Mutating a helical minibinder against an Eikenella protein

A phenylalanine sits on a strand of this target, its aromatic ring part of a site that also takes in a leucine-bearing helix and several charged loop residues. The target is a bacterial transcription activator effector binding domain-containing protein from Eikenella, possibly just one domain of it.

Target sequence: MADLPMHSNLLAVYPHILERMKTVPGVKSVREVGDLNHLLNTADKRRMAAAVDGAVYVVFGGNSPDDSAGGGRMMKETLYFTFVLCRHNPGEKPILYEAGQTLAAIQRAFQGWDAGREYVAGPFQRTASPAIEYNDKFVFFPISFTVPVVLRAKAD

Starting minibinder: MTLSEKIAREIADPRIDAESKRRLRILLAQNRAIDRGMRRARARGGASGAAELRLLERMRDAVKAAFAMVMIIARGLYLFGQSQHHRRHHHRR

The two are predicted to dock like this:
Amino acid sequence: MADLPMHSNLLAVYPHILERMKTVPGVKSVREVGDLNHLLNTADKRRMAAAVDGAVYVVFGGNSPDDSAGGGRMMKETLYFTFVLCRHNPGEKPILYEAGQTLAAIQRAFQGWDAGREYVAGPFQRTASPAIEYNDKFVFFPISFTVPVVLRAKAD
Amino acid sequence: MTLSEKIAREIADPRIDAESKRRLRILLAQNRAIDRGMRRARARGGASGAAELRLLERMRDAVKAAFAMVMIIARGLYLFGQSQHHRRHHHRR
Repeated sequence: MADLPMHSNLLAVYPHILERMKTVPGVKSVREVGDLNHLLNTADKRRMAAAVDGAVYVVFGGNSPDDSAGGGRMMKETLYFTFVLCRHNPGEKPILYEAGQTLAAIQRAFQGWDAGREYVAGPFQRTASPAIEYNDKFVFFPISFTVPVVLRAKAD
Repeated sequence: MTLSEKIAREIADPRIDAESKRRLRILLAQNRAIDRGMRRARARGGASGAAELRLLERMRDAVKAAFAMVMIIARGLYLFGQSQHHRRHHHRR
């Protein structure tokens, strides 16, 4: 499998995010949220899959242009990632306190992490997260980061 | 508030993008079908009805998880758009 740099693949950092998340204490599995068709099919008559306790779902939330540099020859982008920790809701226990340890471990693993100049133009930075989603069975804890990437204008 | 009412409320929210609303409408229809199935299974009763109720509860858990994930993605897109909106209005050079 080709390990492409960011100028050839805007999401070159993505496999490295998955690998790093697997090393985080409290993260029992790392999952991708691909095409939401699989989520819709989960509610269909086929095999039903509940959310997995201790899983972190890695969500790419989009990219946006930053200010140009190098006389317009440097195209800087900000990538947005949301990591969603799923925990079973056991009812009366302080699920928030236990989840707090894992959320802190995720933040410590990613805040300030520079994945390498082949993949990113700077470190991950914590940013505003969507609200916690929960019900009587599960709690979903989102934690979001930005990371800069840069593409140079094609040299003719 | 019922799960269907929660989903419908989000569909009505103008801050939610069109693709997320499309997904929410599918989930709403699925949840309503589950509600109807549970009424039928309760009316049937017996071991067969109880087994069907257990299956329908698992299907509802899946709808709940999908709803949560759609909302997290949709709200993330909104926050991301707000961040760019603030940068645009704060932009000086």

All structures and outcomes here come from computation, and no affinity has been measured. Each trial mutates the best binder so far, called the parent sequence.

At the start, the binder's second helix rests against target Leu36 and Leu40. Its third helix crosses the strands, meeting that phenylalanine, Phe140, along with target Val84 and Tyr80, and forms salt bridges with target Asp66, Glu133, Asp136 and Lys137.

Trial 1. What happens on mutating alanine 62 to phenylalanine and valine 70 to tryptophan?

Prediction: Computed binding goes down, and the parent sequence stays. Both third-helix positions originally make little or no contact. Phe62 now reaches target Leu40, Lys45 and Met48, and Trp70 meets target Val33 and Asn37. However, binder Gln30 loses its hydrogen bond to the backbone of target Leu40, so the bulky rings may disturb the neighboring helix's fit.

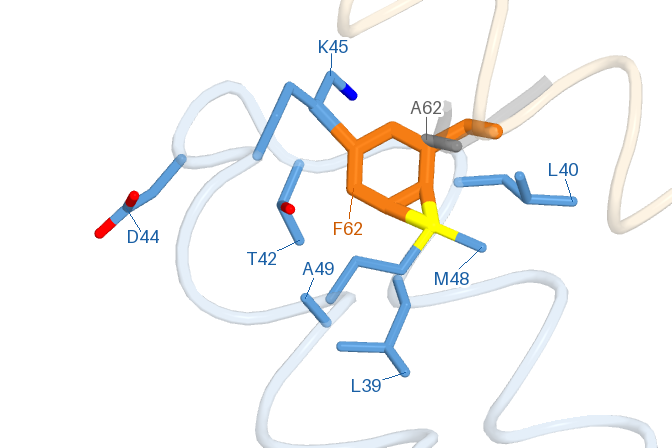
Alanine 62 to phenylalanine, with the old side chain gray, the new one orange, and target residues including Leu40, Lys45 and Met48 blue. These views use one predicted model apiece and draw its polar contacts as dashes; the description keeps to bonds found in a majority of the models.

Trial 2. How does the binder fare with methionine 71 to aspartate and isoleucine 72 to tryptophan?

Prediction: The pair is strongly disfavored by the calculation and is dropped. In the parent sequence, Met71 grazes target Glu133, while Ile72 nestles among target Val84, Pro130, Glu133, Phe140 and Pro142. The variant cannot be placed reliably. Tryptophan may be too large for that space, and aspartate may repel the glutamate.

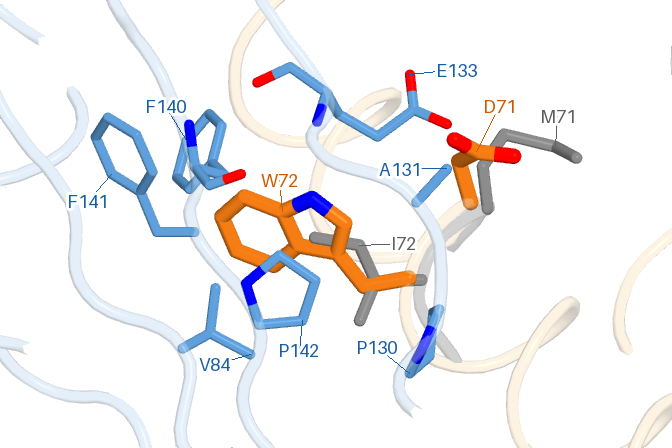
Isoleucine 72 to tryptophan and methionine 71 to aspartate, laid onto the earlier pose near target Val84, Glu133 and Phe140.

Trial 3. What follows from lysine 6 to arginine and alanine 65 to phenylalanine?

Prediction: Predicted affinity is higher, and both mutations enter the parent sequence. Position 6, in the first helix, has no lasting contact before or after. On the third helix, Ala65 only brushes target Phe140, whereas Phe65 lies against target Leu39, Val52, Tyr57, Cys86, Phe138 and Phe140. The ring plausibly fills a hydrophobic hollow, although it is not tested alone.

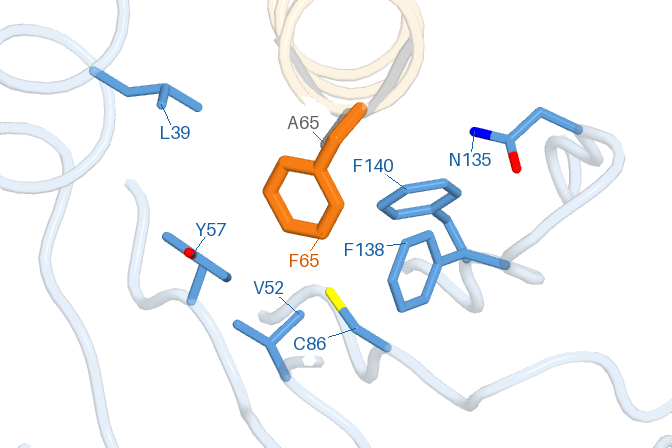
Alanine 65 to phenylalanine, with target Leu39, Tyr57, Phe138 and Phe140.

Trial 4. What is the effect of leucine 27 to methionine and arginine 87 to lysine?

Prediction: Computed binding is about the same, so neither is kept. Methionine touches target Leu40 as leucine does, and lysine preserves the salt bridge to target Asp66. Each replacement appears to supply the same chemistry as the original.

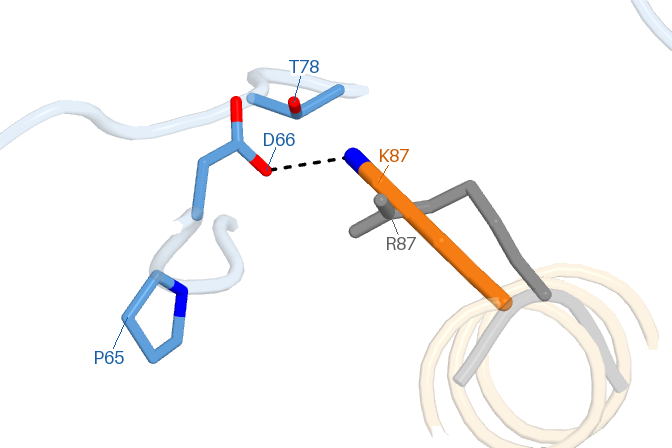
Arginine 87 to lysine, beside target Pro65, Asp66 and Thr78.

Trial 5. How do alanine 66 to phenylalanine and isoleucine 72 to methionine compare with the parent sequence?

Prediction: The variant underperforms badly in silico and is discarded. Ala66 sits at the edge of contact with target Leu36 and Leu40, and Ile72 occupies the patch around target Val84. With no trustworthy model of the new complex, the cause is uncertain. The ring could crowd the target helix, or flexible methionine could fit less snugly than branched isoleucine.

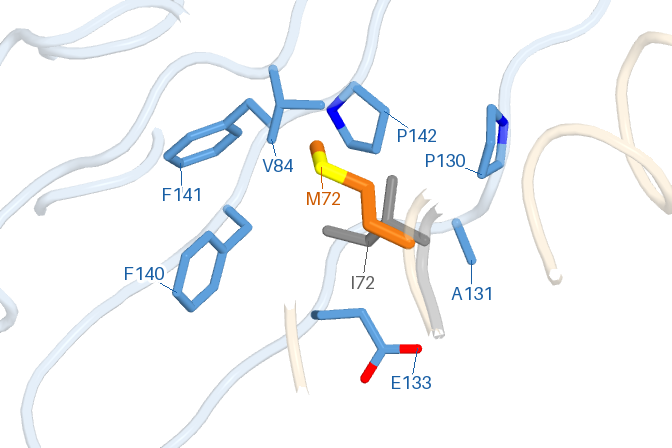
Isoleucine 72 to methionine, overlaid on the earlier pose with target Val84, Pro130 and Pro142.

Trial 6. What comes of alanine 62 to leucine and glycine 76 to glutamine?

Prediction: Predicted affinity is much lower, and the parent sequence stands. Ala62 touches target Met48, while Leu62 merely skims target Leu39. Gly76 makes a backbone hydrogen bond to target Tyr80, which Gln76 trades for packing and a hydrogen bond with target Thr82. Having no side chain, glycine may let the third helix lie closer to the strand.

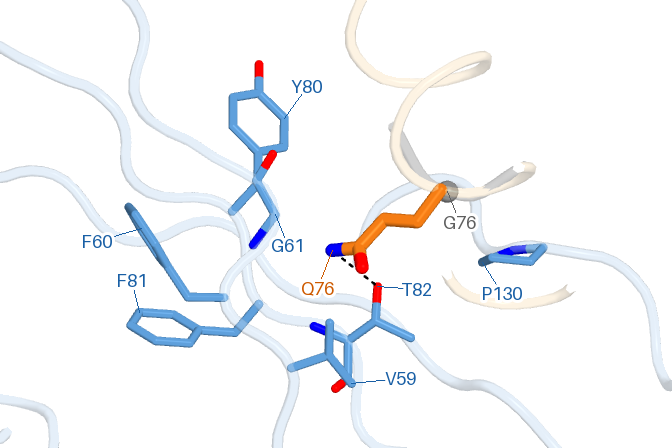
Glycine 76 to glutamine, near target Val59, Tyr80 and Thr82.

Trial 7. Where do isoleucine 72 to threonine and leucine 79 to arginine lead?

Prediction: Computed binding goes down sharply, and both are rejected. The variant has no dependable placement on the target. Ile72 and Leu79 normally share target Pro130, with Leu79 also touching target Ser129. Introducing a hydroxyl and a charge probably spoils this largely nonpolar packing.

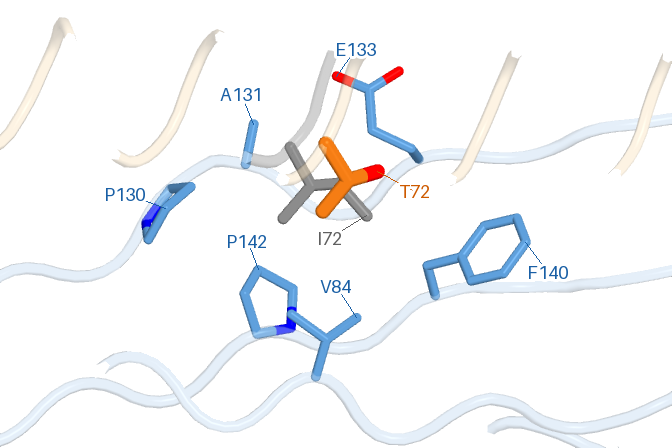
Isoleucine 72 to threonine, among target Val84, Pro130, Phe140 and Pro142.

Trial 8. What about phenylalanine 65 to threonine with phenylalanine 80 to valine?

Prediction: These mutations are expected to hurt greatly and are left behind. Thr65 reaches only target Ala51 and Phe140, vacating most of the ring's hollow. Farther along the helix, Phe80 covers target Gly62, Asn63, Ser64 and Tyr80, of which Val80 retains just the tyrosine. Lost packing at either position could account for the result.

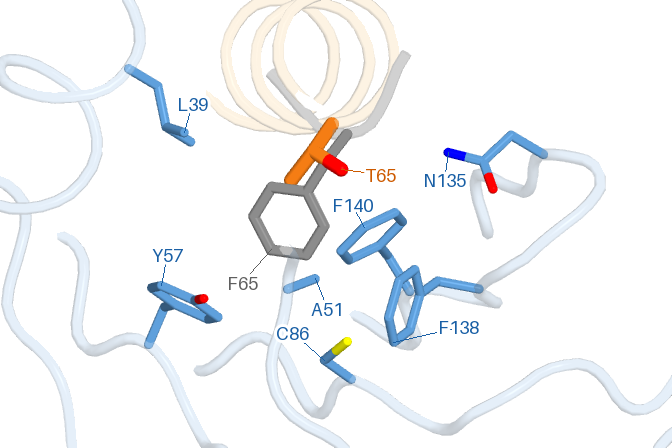
Phenylalanine 65 to threonine, with target Ala51, Tyr57 and Phe140.

Trial 9. How does the calculation treat glutamine 30 to lysine and glycine 37 to alanine?

Prediction: This second-helix pair is favored by the calculation and joins the parent sequence. Lys30 keeps glutamine's hydrogen bond to the backbone of target Leu40, and position 37 has no stable contact in either form. Elsewhere, binder Arg22 gains a hydrogen bond to target Asn37, while binder Phe65 loses target Val52, Cys86 and Phe138. Alanine may steady the helix, but the contacts offer no clear explanation.

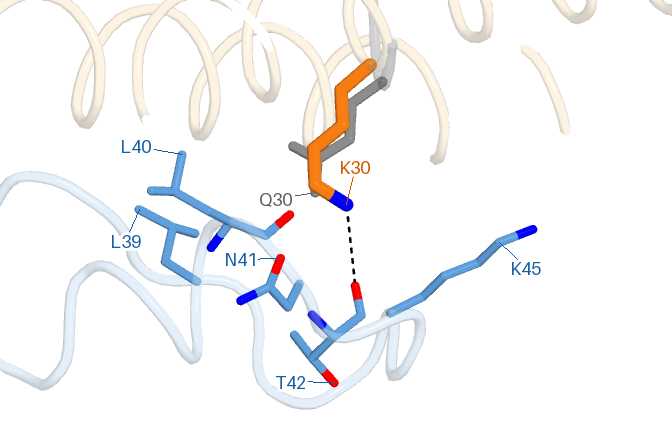
Glutamine 30 to lysine, beside target Leu40, Thr42 and Lys45.

Trial 10. What results from lysine 30 to arginine and isoleucine 73 to histidine?

Prediction: Predicted affinity hardly moves, and the parent sequence is retained. Arg30 keeps the backbone hydrogen bond and adds packing against target Leu40 and Thr42. His73 meets target Leu36 and Val59 just as Ile73 does, suggesting some tolerance for polarity there.

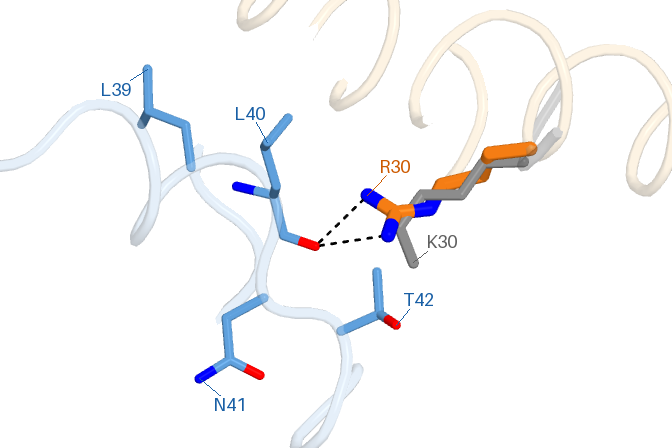
Lysine 30 to arginine, near target Leu40, Asn41 and Thr42.

Trial 11. What do isoleucine 26 to leucine and histidine 86 to arginine do?

Prediction: The variant roughly ties in silico and is not adopted. Either aliphatic side chain at position 26 rests on target Leu40, and neither residue at position 86 holds a contact. Binder Arg22 loses its hydrogen bond to target Asn37 without evident cost.

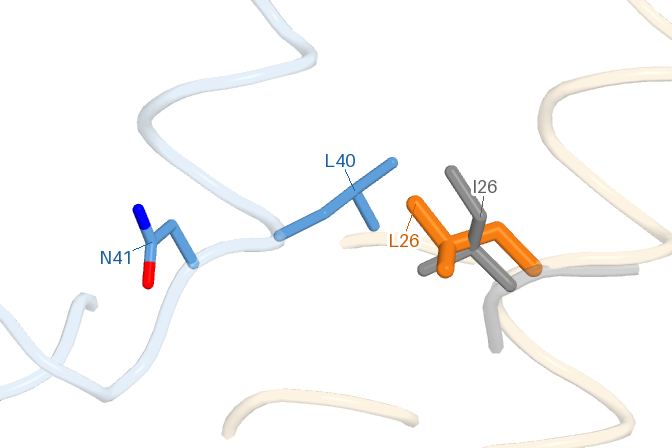
Isoleucine 26 to leucine, with target Leu40 and Asn41.

Trial 12. How does the design respond to isoleucine 72 to valine and isoleucine 73 to methionine?

Prediction: Predicted affinity is lower, so both isoleucines stay. Met73 preserves the contacts with target Leu36 and Val59. Val72, one carbon smaller than isoleucine, keeps target Val84 but no longer reaches Pro130, Glu133 or Pro142. An underfilled patch is a likely explanation, though the methionine may contribute.

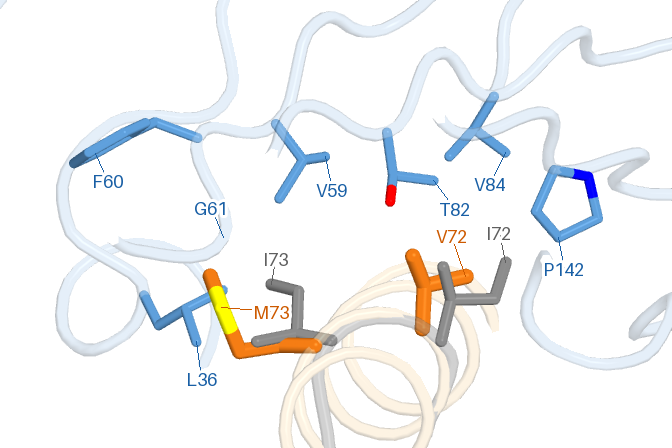
Isoleucine 72 to valine and isoleucine 73 to methionine, with target Leu36, Val59, Val84 and Pro142.

Trial 13. What is expected of arginine 58 to leucine and phenylalanine 65 to tyrosine?

Prediction: The combination is disfavored by the calculation and set aside. Position 58 shifts from target Met48 to Lys45 and Arg46. In the current parent sequence, Phe65 touches target Ala49, Ala50, Ala51, Tyr57 and Phe140. Tyr65 leaves the alanines for target Leu36, Leu39, Val52, Cys86 and Phe138, and hydrogen bonds to target Tyr57. Meanwhile, binder Arg23 and Ile26 lose target Leu40. Burying the hydroxyl or shifting the helices may cost more than the new contacts return.

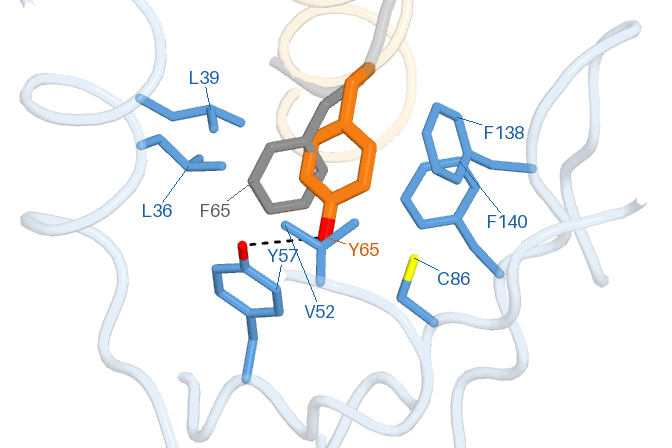
Phenylalanine 65 to tyrosine, among target Leu39, Tyr57, Cys86 and Phe140.

Trial 14. What happens with arginine 23 to lysine and lysine 30 to glutamate?

Prediction: Computed binding stays roughly level, leaving the parent sequence in place. Lys23 keeps target Leu40 but gives up Leu36. Glu30 exchanges the backbone hydrogen bond for contact with target Thr42 and a salt bridge to target Lys45. One polar interaction may offset the other, so a positive charge seems unnecessary here.

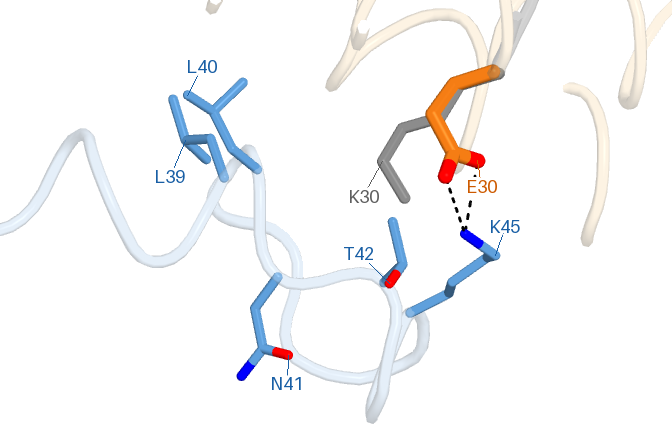
Lysine 30 to glutamate, near target Leu40, Thr42 and Lys45.

Trial 15. How do leucine 79 to phenylalanine and arginine 88 to tyrosine perform?

Prediction: They underperform in silico and are not carried forward. Phe79 touches target Ser129 and Pro130 as leucine does, finding no new partner for its bulk. Tyr88 retains arginine's hydrogen bond to the backbone of target Pro65 but loses the one to target Ser64. Either mutation could be responsible.

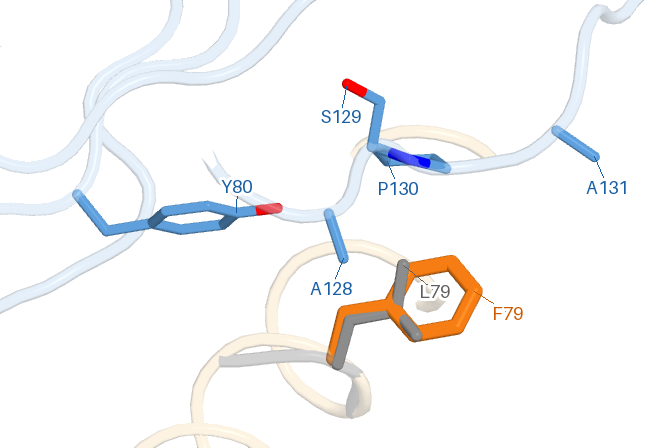
Leucine 79 to phenylalanine, beside target Tyr80, Ser129 and Pro130.

Trial 16. What is the outcome of isoleucine 72 to arginine and leucine 77 to alanine?

Prediction: Predicted affinity is far lower, and neither is kept. No convincing complex emerges. Leu77 has only glancing contact with target Gly61 and Tyr80, though it might support the binder's fold. Arginine at position 72 probably suits target Val84, Pro130 and Pro142 poorly, even with target Glu133 nearby.

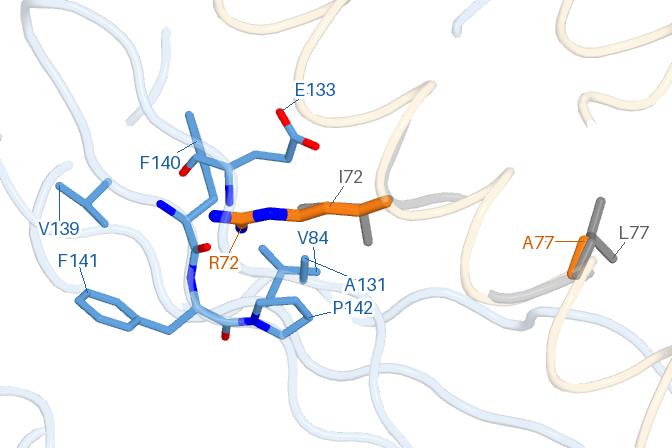
Isoleucine 72 to arginine and leucine 77 to alanine, superimposed on the earlier pose with target Val84, Glu133 and Phe140.

Trial 17. What follows from arginine 22 to asparagine and arginine 87 to leucine?

Prediction: The pair is expected to make little difference, and the parent sequence continues. Asn22 lacks arginine's hydrogen bond to target Asn37, and Leu87 gives up a faint contact with target Thr78. Both interactions look dispensable, perhaps because water competes for them.

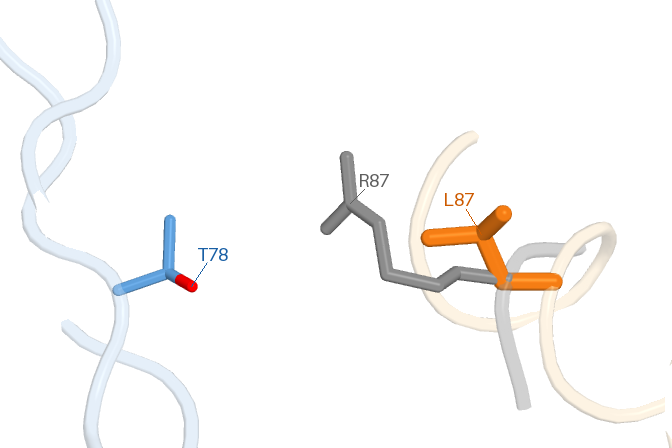
Arginine 87 to leucine, with target Thr78.

Trial 18. How does the binder fare with arginine 58 to isoleucine and glycine 76 to alanine?

Prediction: Computed binding goes down, and both are dropped. Position 58 moves from target Met48 to Ala43, Asp44 and Lys45. Gly76 only skims target Tyr80 and Pro130 in this parent sequence, whereas Ala76 presses against both and target Thr82, and its backbone hydrogen bonds to the tyrosine. Yet binder Arg23 and Ile26 lose target Leu40, as in trial 13, which also replaces Arg58. Removing that arginine or adding the methyl group may shift the binder.

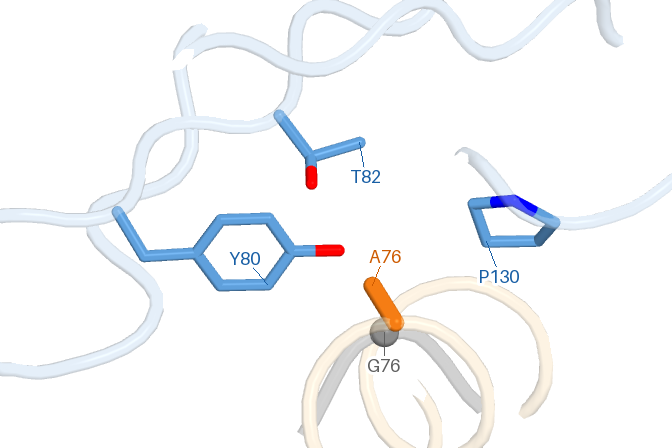
Glycine 76 to alanine, near target Tyr80, Thr82 and Pro130.

The best design overall carries lysine 6 to arginine, glutamine 30 to lysine, glycine 37 to alanine and alanine 65 to phenylalanine. Its predicted affinity is much higher than the starting design's, and its interface is modelled with confidence.

Final sequence: MTLSERIAREIADPRIDAESKRRLRILLAKNRAIDRAMRRARARGGASGAAELRLLERMRDAVKFAFAMVMIIARGLYLFGQSQHHRRHHHRR

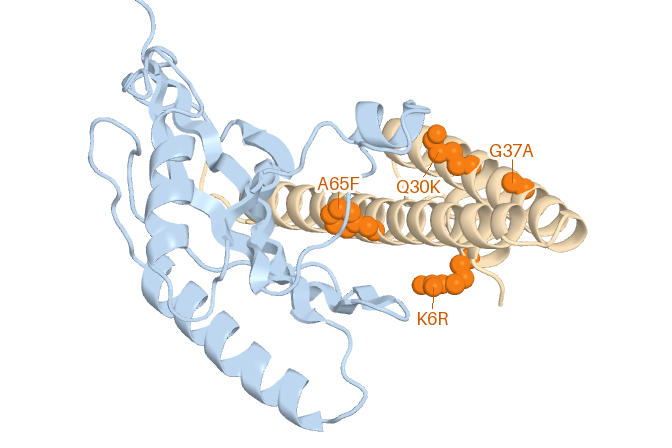
The whole final complex, with the target pale blue, the binder pale orange, and side chains that differ from the start as orange spheres.

Because the mutations come in pairs, preferences at single positions are inferences. The predictions favor a closely fitted hydrophobic face on the binder's third helix: phenylalanine at 65 against target Tyr57 and Phe140, isoleucine at 72 against target Val84 and Pro142, leucine at 79 against target Pro130, and glycine at 76 and phenylalanine at 80 beside target Tyr80. Binder Asp61, Lys64 and Arg75 add flanking salt bridges, whose value is untested.

On the second helix, the favored design has nonpolar side chains at 26 and 27 against target Leu40, a long polar one at 30, and alanine at 37. Binder positions 22, 73, 86 and 87 appear more forgiving. The calculations argue against replacing Ile72, shrinking either interface phenylalanine, adding a hydroxyl at 65, enlarging positions 62, 76 or 79, or swapping Arg58 for an aliphatic residue, even when such a mutation brings new contacts.